Designing a nanobody against an ATP-binding cassette domain

How can one binder suit a surface where oily side chains, polar loop backbone and charged arginines lie side by side? Covering nonpolar groups is usually rewarded, but stripping water from their polar neighbours has a cost. This site on an ATP-binding cassette domain-containing protein from Alphaproteobacteria poses that problem. All structures and binding outcomes here are computed predictions, not experimental measurements.

Target sequence: MSTQQGFAGIGQSDRTAPTPLLPVSLENVCFGVNGADLLHDVSLTIGPGNRTVIMGPNGAGKSLLLRLMQGLISPTRGKLTWRRDWNSRQGTQGGTPGSATGGMPSGAPPVSIVLQRPVLLRRSVAANLTHALRVLRVPRAERAARLEELLTLGNLQDRRDQPARSLSGGEQQRLATVRALAASPEMLLLDEPTASLDPQATHAIEGLIQSSHERGTKIVMVTHDMGQAKRIADEVVFVSQGRIAEFTPAETFFTQPQSEEARAYLSGQLVI

Starting nanobody: EVQLVESGGGLVQAGGSLRLSCVASGIDLSDIGNAWYRQPPGNERDWVATIIDKNTYYADSVKGRFTVSRDNAKNTLYLQMNSLEPEDTATYYCWDQSFPIWGQGTLVTVSS

Co-folded model of the target and the binder:
Amino acid sequence: MSTQQGFAGIGQSDRTAPTPLLPVSLENVCFGVNGADLLHDVSLTIGPGNRTVIMGPNGAGKSLLLRLMQGLISPTRGKLTWRRDWNSRQGTQGGTPGSATGGMPSGAPPVSIVLQRPVLLRRSVAANLTHALRVLRVPRAERAARLEELLTLGNLQDRRDQPARSLSGGEQQRLATVRALAASPEMLLLDEPTASLDPQATHAIEGLIQSSHERGTKIVMVTHDMGQAKRIADEVVFVSQGRIAEFTPAETFFTQPQSEEARAYLSGQLVI
Amino acid sequence: EVQLVESGGGLVQAGGSLRLSCVASGIDLSDIGNAWYRQPPGNERDWVATIIDKNTYYADSVKGRFTVSRDNAKNTLYLQMNSLEPEDTATYYCWDQSFPIWGQGTLVTVSS
């Protein structure tokens, strides 16, 4: 499987393409605090291609699953295993101490995240994107052209010199999303990316997600918005009380949910 | 420039304590996920502790001995390490979720 740098990256080496990142497998994963599990015996395999939406009541463990896949936390028991071990036991790859590239392995991480509240540099829109390009080690001669592509992708060309923190919430989220996409990640994690946005801004973010998916990025998104899930999801992971209650194609989930927890949730009944 | 700079490492006797600091510039640490990792000599990086908003999380190997905290006014992440053991010898790195980025690391050596 080629990365998003596939044909456009015609200069790839004379060797075979790198091992695909996915699937990622969680095997009997627990995560807990002070002896109390917040995730209980979670087994889940996420493959390439499909847009995966994670749903469930607040406090069920949805964001913890994203944090595990991002590497912000690790399982207290069980295993989390990627097909391509980008987080190798044998050492770090690409990540130089003090480097702005981030991630456990050195270099650009194959997994990017969009948070519910965007975190932006105290600089202009253009500077936020240029910083990402520097972290990715885009050659200096190419940065101006790449910056224009990213500004266009986010429809932020008219905002380029504006302080990023003075943007509307929807514009800030577009900027954060475009910045996350600058690496052409193999997987994009989104944690309630539109929860505070009006319908027009929500549509703009969904457009970025769709475009990324069409370019081959694996989408994993947490949302409580049923309409958004119906528009985006190919498959749904339903989380309740720290457990995977159901993992089914989206059509099945919304029309014939298999778990009692999902049925209660979809009918508007109280789910604890 | 966006940077995370760790400090406070050094040589300490078993049973002793150290407090590590990670000062951020160019970003605010508030309201985002930050973590400490460590890399023992010749081994892979291990997760140590994480703070997200007000909540803290710890690897089993350090629970009860280490405390992660954040001072938003100083834009600094801390790791208080008590009851240190030779197995805690490692280079300690701070990590910020939003970019993500790593610090340069600070070496902690615990002698018997």
């Amino acid at each position: 499987m080629s990365t998003q740098q596939g044909f456009a990256g015609i200069g790839q080496s004379d060797r075979t393409a790198p091992t695909p990142l996915l699937p990622v497998s969680l095997e009997n994963v627990c995560f807990g605090v002070n002896g109390a599990d917040l995730l209980h015996d979670v087994s889940l395999t996420i493959g390439p291609g499909n847009r995966t939406v994670i749903m469930g009541p607040n406090g069920a463990g949805k964001s913890l699953l994203l944090r595990l896949m991002q590497g912000l936390i690790s399982p207290t028991r069980g295993k989390l295993t990627w097909r391509r071990d980008w987080n190798s036991r044998q050492g770090t790859q690409g990540g130089t101490p003090g480097s702005a590239t981030g991630g456990m392995p050195s270099g650009a991480p194959p997994v990017s995240i969009v948070l519910q509240r965007p975190v932006l540099l105290r600089r202009s829109v253009a500077a936020n994107l240029t910083h990402a390009l520097r972290v990715l080690r885009v050659p200096r001669a190419e940065r101006a052209a790449r910056l224009e592509e990213l500004l266009t992708l986010g429809n932020l060309q008219d905002r380029r010199d504006q302080p990023a923190r003075s943007l509307s919430g929807g514009e800030q989220q577009r900027l954060a999303t475009v910045r996350a996409l600058a690496a052409s990640p193999e997987m994009l994690l989104l944690d309630e990316p539109t929860a505070s946005l009006d319908p027009q801004a929500t549509h703009a973010i969904e457009g970025l997600i769709q475009s990324s998916h069409e370019r081959g990025t694996k989408i994993v998104m947490v949302t409580h918005d049923m309409g958004q899930a119906k528009r985006i999801a190919d498959e749904v992971v339903f989380v309740s009380q720290g457990r995977i209650a159901e993992f089914t194609p989206a059509e099945t989930f919304f029309t014939q949910p298999q778990s009692e927890e999902a049925r209660a949730y979809l009918s508007g009944q109280l789910v604890i | 420039e966006v940077q995370l700079v760790e400090s406070g490492g050094g040589l300490v006797q078993a049973g002793g304590s150290l407090r590590l600091s990670c000062v951020a510039s160019g970003i605010d640490l508030s309201d985002i996920g930050n973590a400490w990792y460590r890399q023992p000599p010749g081994n892979e990086r291990d997760w140590v502790a994480t703070i997200i908003d007000k909540n803290t999380y710890y690897a089993d190997s350090v629970k009860g001995r280490f405390t992660v905290s954040r001072d938003n006014a100083k834009n600094t992440l801390y790791l208080q390490m008590n009851s240190l053991e030779p197995e805690d010898t490692a280079t300690y790195y701070c990590w910020d979720q939003s970019f993500p980025i790593w610090g340069q690391g600070t070496l902690v050596t615990v002698s018997s």

Residues are numbered sequentially along each chain, not by an antibody scheme. The nanobody meets the target with its framework and its three binding loops, CDR1 to CDR3. Every replacement is in the binder, and each variant is made from and compared with the current lead, the best design so far.

1. What do D28T, I32R and G33E do in CDR1? Result: the variant ranks far worse and is dropped. In the lead, D28 forms a salt bridge with target R122, I32 rests on target V119, and G33 grazes target L72. The variant cannot be placed reliably, so its contacts are unknown. Losing a charge pair while adding charges beside nonpolar residues is a plausible cause.

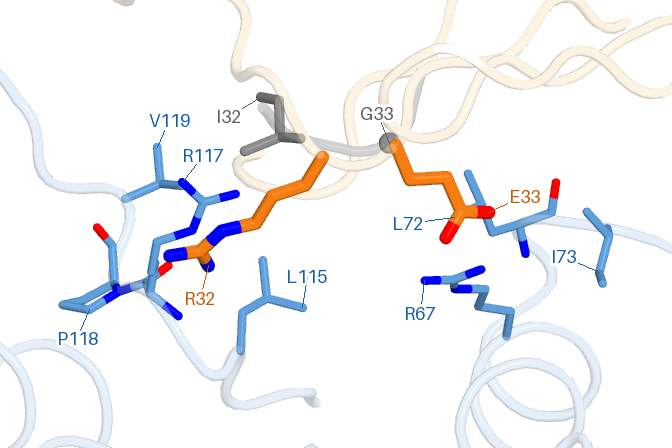
I32R and G33E laid onto the earlier pose near target L72, R117 and V119, with old side chains gray, new ones orange and target residues blue. Dashes in these pictures mark polar contacts in a single prediction; a bond that most other predictions lack is treated as absent in the text.

2. How does P100Q fare in CDR3? Result: it scores far above the start and becomes the current lead. Like proline, glutamine lies against target P109, but it also hydrogen-bonds to the backbone of target V111. Next door, binder F99 gains contact with target V119. An amide that reaches exposed backbone probably explains much of the gain.

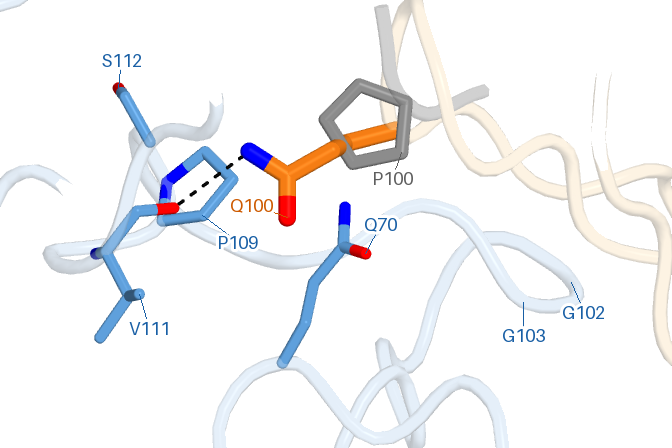
P100Q beside target Q70, P109 and V111.

3. What about I52L in CDR2 with Q97E in CDR3? Result: the ranking is about the same, and the lead stays. Position 52 keeps target L72 but loses target R67. E97 retains its backbone hydrogen bond to target Q70 and trades the side-chain bond for a salt bridge with target R67. Gains and losses may cancel.

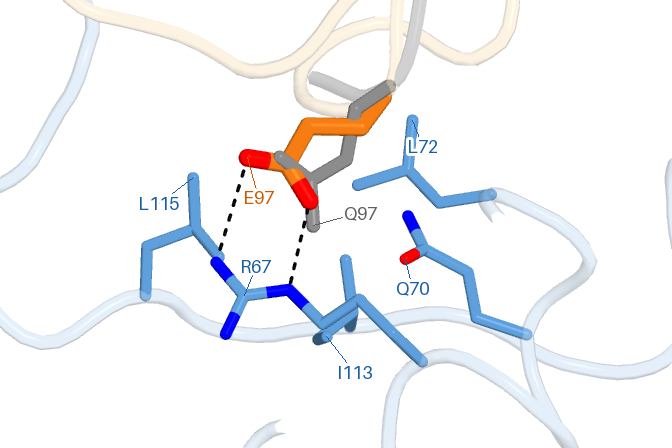
Q97E among target R67, Q70, L72 and L115.

4. What follows from L29V and N34L in CDR1, plus S98A in CDR3? Result: the modelled interaction gets stronger, and all three carry forward. Their own contacts do not explain why. Position 29 still has no lasting partner, 34 still skims target L72, and 98 still rests on target V119. Elsewhere, binder V2 gains a backbone hydrogen bond to target H131 and binder I101 meets target V135, so the loops may settle differently.

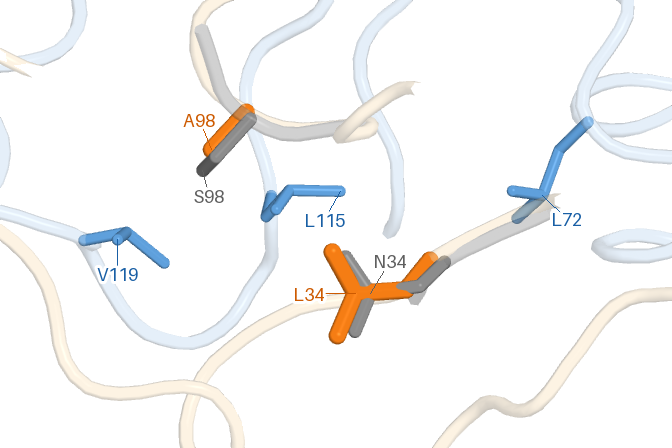
S98A and N34L near target L72, L115 and V119.

5. What comes of pairing I32V with I52L? Result: the pair is computed to be favorable, giving a new lead. The shorter V32 nearly lets go of target V119, while L52 lies against target R67 as isoleucine does. Binder W95 gains contact with target G71. A subtle repacking may be responsible, but neither replacement can be credited alone.

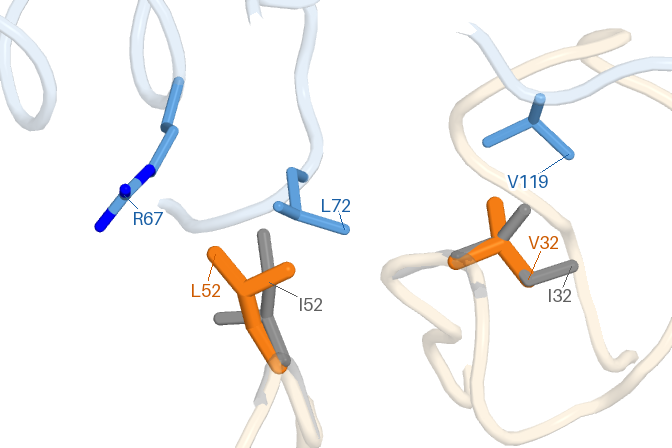
I52L and I32V with target R67, L72 and V119.

6. What happens with A35L, T56L and F99A, one in each loop? Result: the variant scores far below the lead and is set aside. In the lead, A35 and T56 only brush the target, whereas the F99 ring nestles among target V119, L121, H131 and R179. No dependable arrangement emerges for the variant. Removing the ring is a likely cause, though the larger leucines could also crowd the interface.

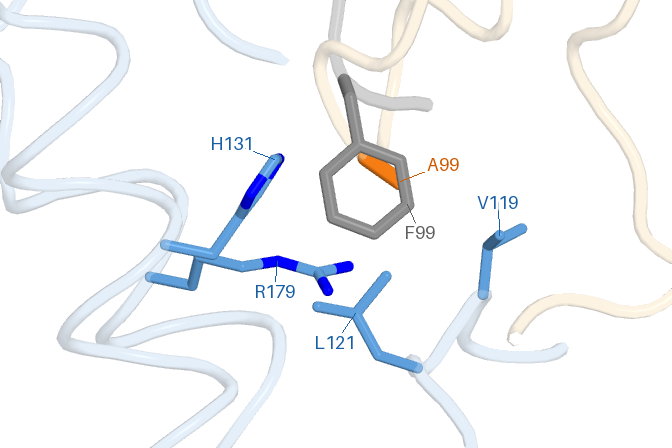
F99A among target V119, L121, H131 and R179.

7. What if L52I and Q100P restore two starting residues? Result: the modelled interaction gets much weaker, so neither is kept. I52 holds target R67 and adds target L72. P100, however, loses the bond to target V111 and most of its contact with target P109, and binder V2 loses its bond to target H131. Variant 2 suggests that proline is the main liability.

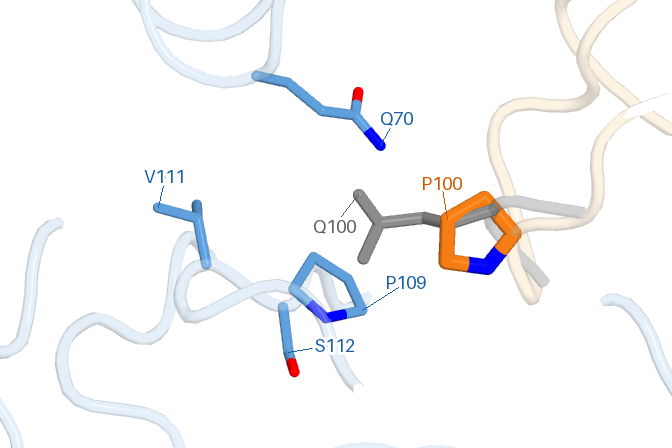
Q100P beside target P109, V111 and S112.

8. How does W95Q fare in CDR3? Result: it ranks far worse, and tryptophan stays. The broad indole ring covers target Q70, G71 and L72, while glutamine finds no stable partner. Binder Q100 also slips off target P109. This lone replacement suggests that the loop needs a large packing surface, which a flexible amide cannot supply.

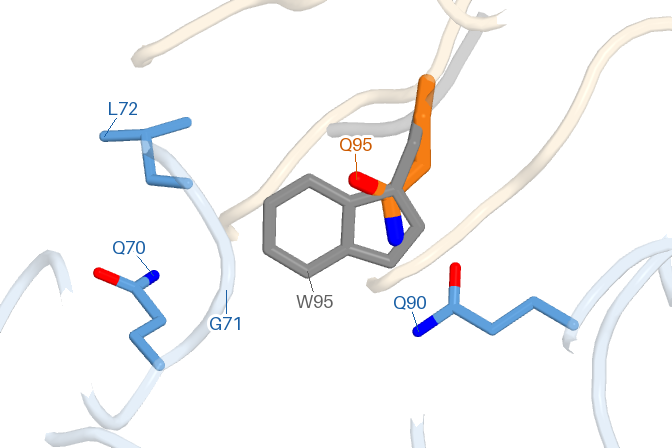
W95Q next to target Q70, G71 and L72.

9. What comes of D31R and G33S in CDR1? Result: the pair is computed to be unfavorable and is discarded. In the lead, D31 forms a salt bridge with target R165. R31 instead sits near the like charge of target R117, and binder D28 also loses its bridge to target R165. S33 gains packing against target L72, but the charge reversal probably outweighs it.

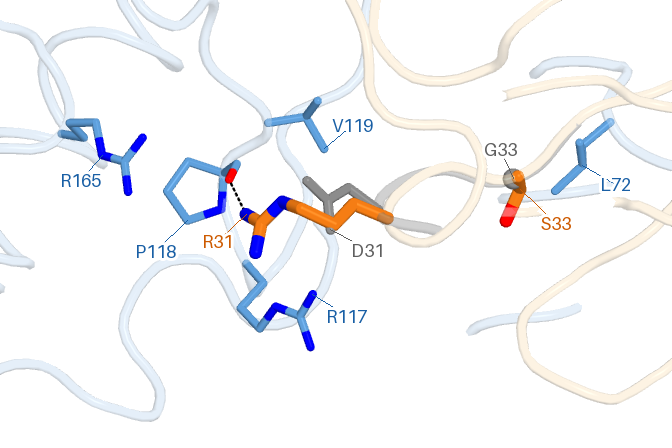
D31R and G33S near target L72, R117 and R165.

10. Where do D28L, Q100L and I101N leave the design? Result: it scores far below the lead, which stands. L28 touches target R122 but cannot form aspartate's salt bridges to target R122 and R165. L100 lies against target Q70 and P109 without bonding to V111. N101 only skims target V135, where isoleucine sits snugly. Each change plausibly spoils a chemical match, though their shares cannot be separated.

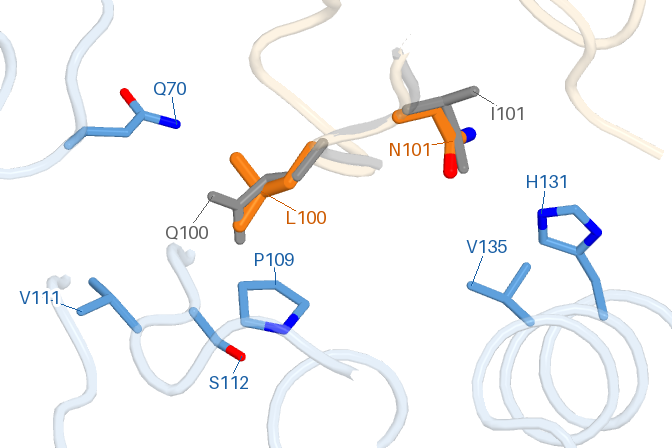
Q100L and I101N with target P109, V111, H131 and V135.

11. What does Q100G do alone? Result: it ranks worse, so glutamine remains. Glycine loses both the contact with target P109 and the hydrogen bond to target V111. This suggests that glutamine contributes through its side chain, beyond simply freeing the loop from proline's rigidity.

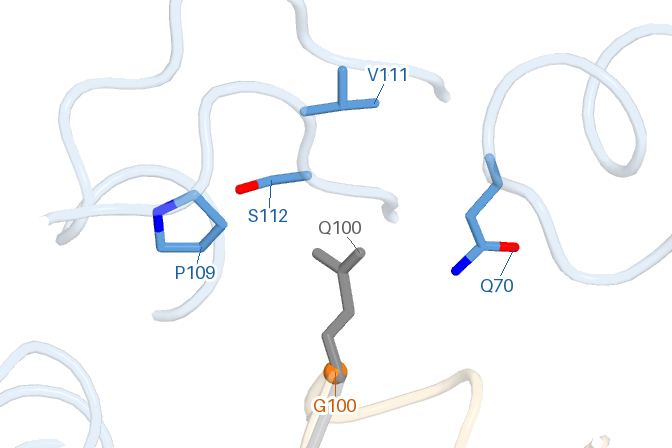
Q100G near target Q70, P109 and V111.

12. How do Q97N and F99Y fare together? Result: the modelled interaction gets weaker, and the lead is unchanged. The shorter N97 keeps its hydrogen bonds to target Q70 but no longer reaches target L115. Y99 gains a hydrogen bond to target R179 and loses target V119. The added bond apparently does not repay the lost packing, although either replacement could be responsible.

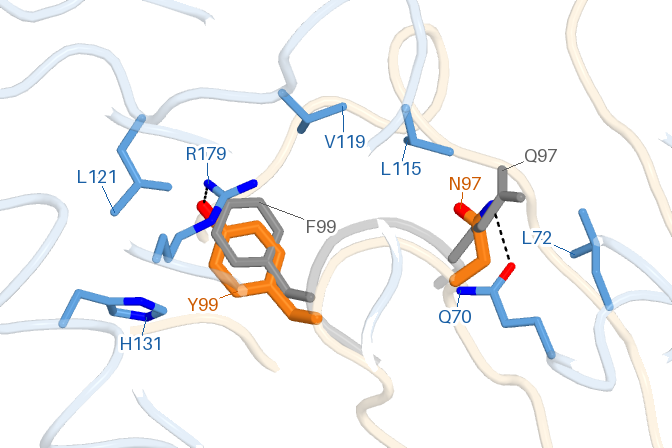
F99Y and Q97N among target Q70, L115, V119 and R179.

13. What is the effect of W95L with I101F? Result: the combination is computed to be strongly unfavorable and is not kept. L95 loses tryptophan's hold on target Q70, G71 and L72, F101 meets target H131 instead of V135, and the binder shifts. Read alongside variant 8, this suggests that position 95 needs size and shape as well as nonpolar character, though F101 may share the blame.

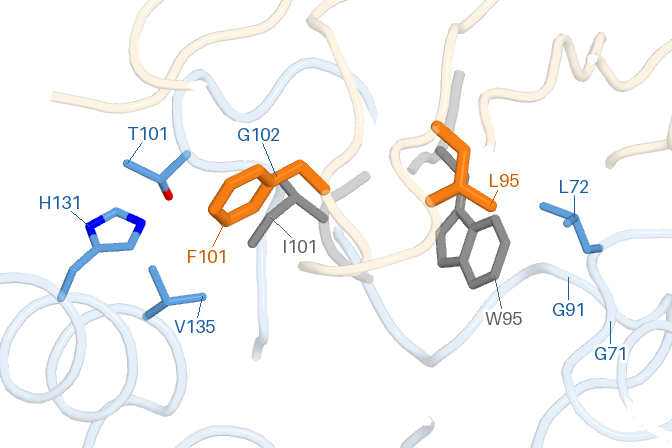
I101F and W95L near target G71, L72, H131 and V135.

14. What does Q97M do on its own? Result: it ranks far worse, and glutamine is retained. Methionine keeps the backbone hydrogen bond and lies against target Q70, L72 and L115, but loses the side-chain bond to target Q70. Glutamate in variant 3 also loses that bond, yet gains a salt bridge, and that variant ties. The position therefore seems to need a polar interaction at its tip.

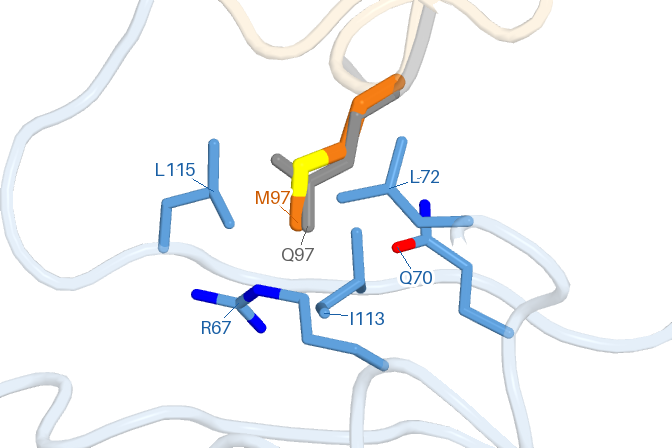
Q97M among target R67, Q70, L72 and L115.

15. What happens with G26I in CDR1, T50Y in CDR2 and Q97N in CDR3? Result: the variant scores far below the lead and is dropped. It docks differently. I26 meets target L121 and R123 and bonds backbone to backbone with target R122, where glycine only grazes target L121. Y50 still bonds to the backbone of target L72, but its packing moves from target L72 and I73 to target P97 and G98. Binder N97 loses the bonds to target Q70. The new contacts apparently cannot replace those surrendered.

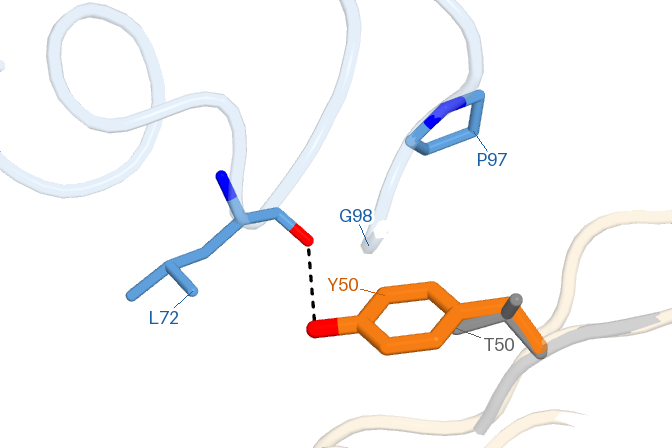
T50Y near target L72, P97 and G98, with the old binder laid onto the new pose.

The best design overall is variant 5, which carries L29V, I32V, N34L, I52L, S98A and P100Q. It ranks far better than the start, and its interface is predicted with confidence.

Final nanobody: EVQLVESGGGLVQAGGSLRLSCVASGIDVSDVGLAWYRQPPGNERDWVATILDKNTYYADSVKGRFTVSRDNAKNTLYLQMNSLEPEDTATYYCWDQAFQIWGQGTLVTVSS

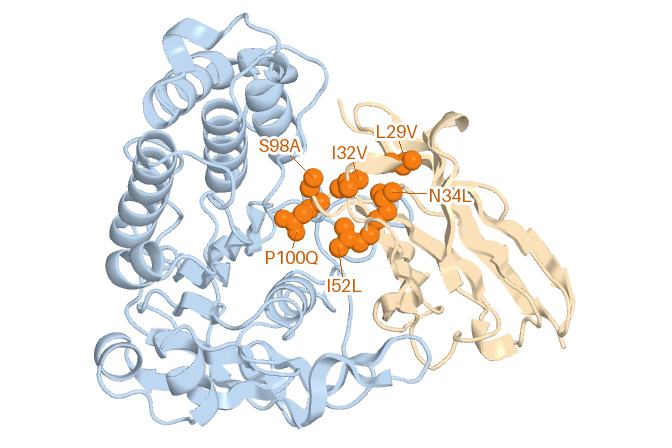
The whole final complex, with the target pale blue, the binder pale orange and side chains that differ from the start as orange spheres.

What does this target want from a binder? The predictions favor an interface built around CDR3. Binder W95 spreads a broad ring over target Q70 to L72, Q97 offers a long polar side chain to target Q70, and Q100 reaches the backbone of target V111 with its amide. Single replacements support each of these choices.

On the less direct evidence of combined replacements, the predictions also favor binder F99 against target V119 and L121, an aliphatic residue at binder position 101, a compact threonine at 50, and acidic residues at 28 and 31 facing the target's arginines. They disfavor shrinking the aromatic residues at binder 95 or 99, putting methionine at 97 or proline or glycine at 100, and adding positive charge to CDR1.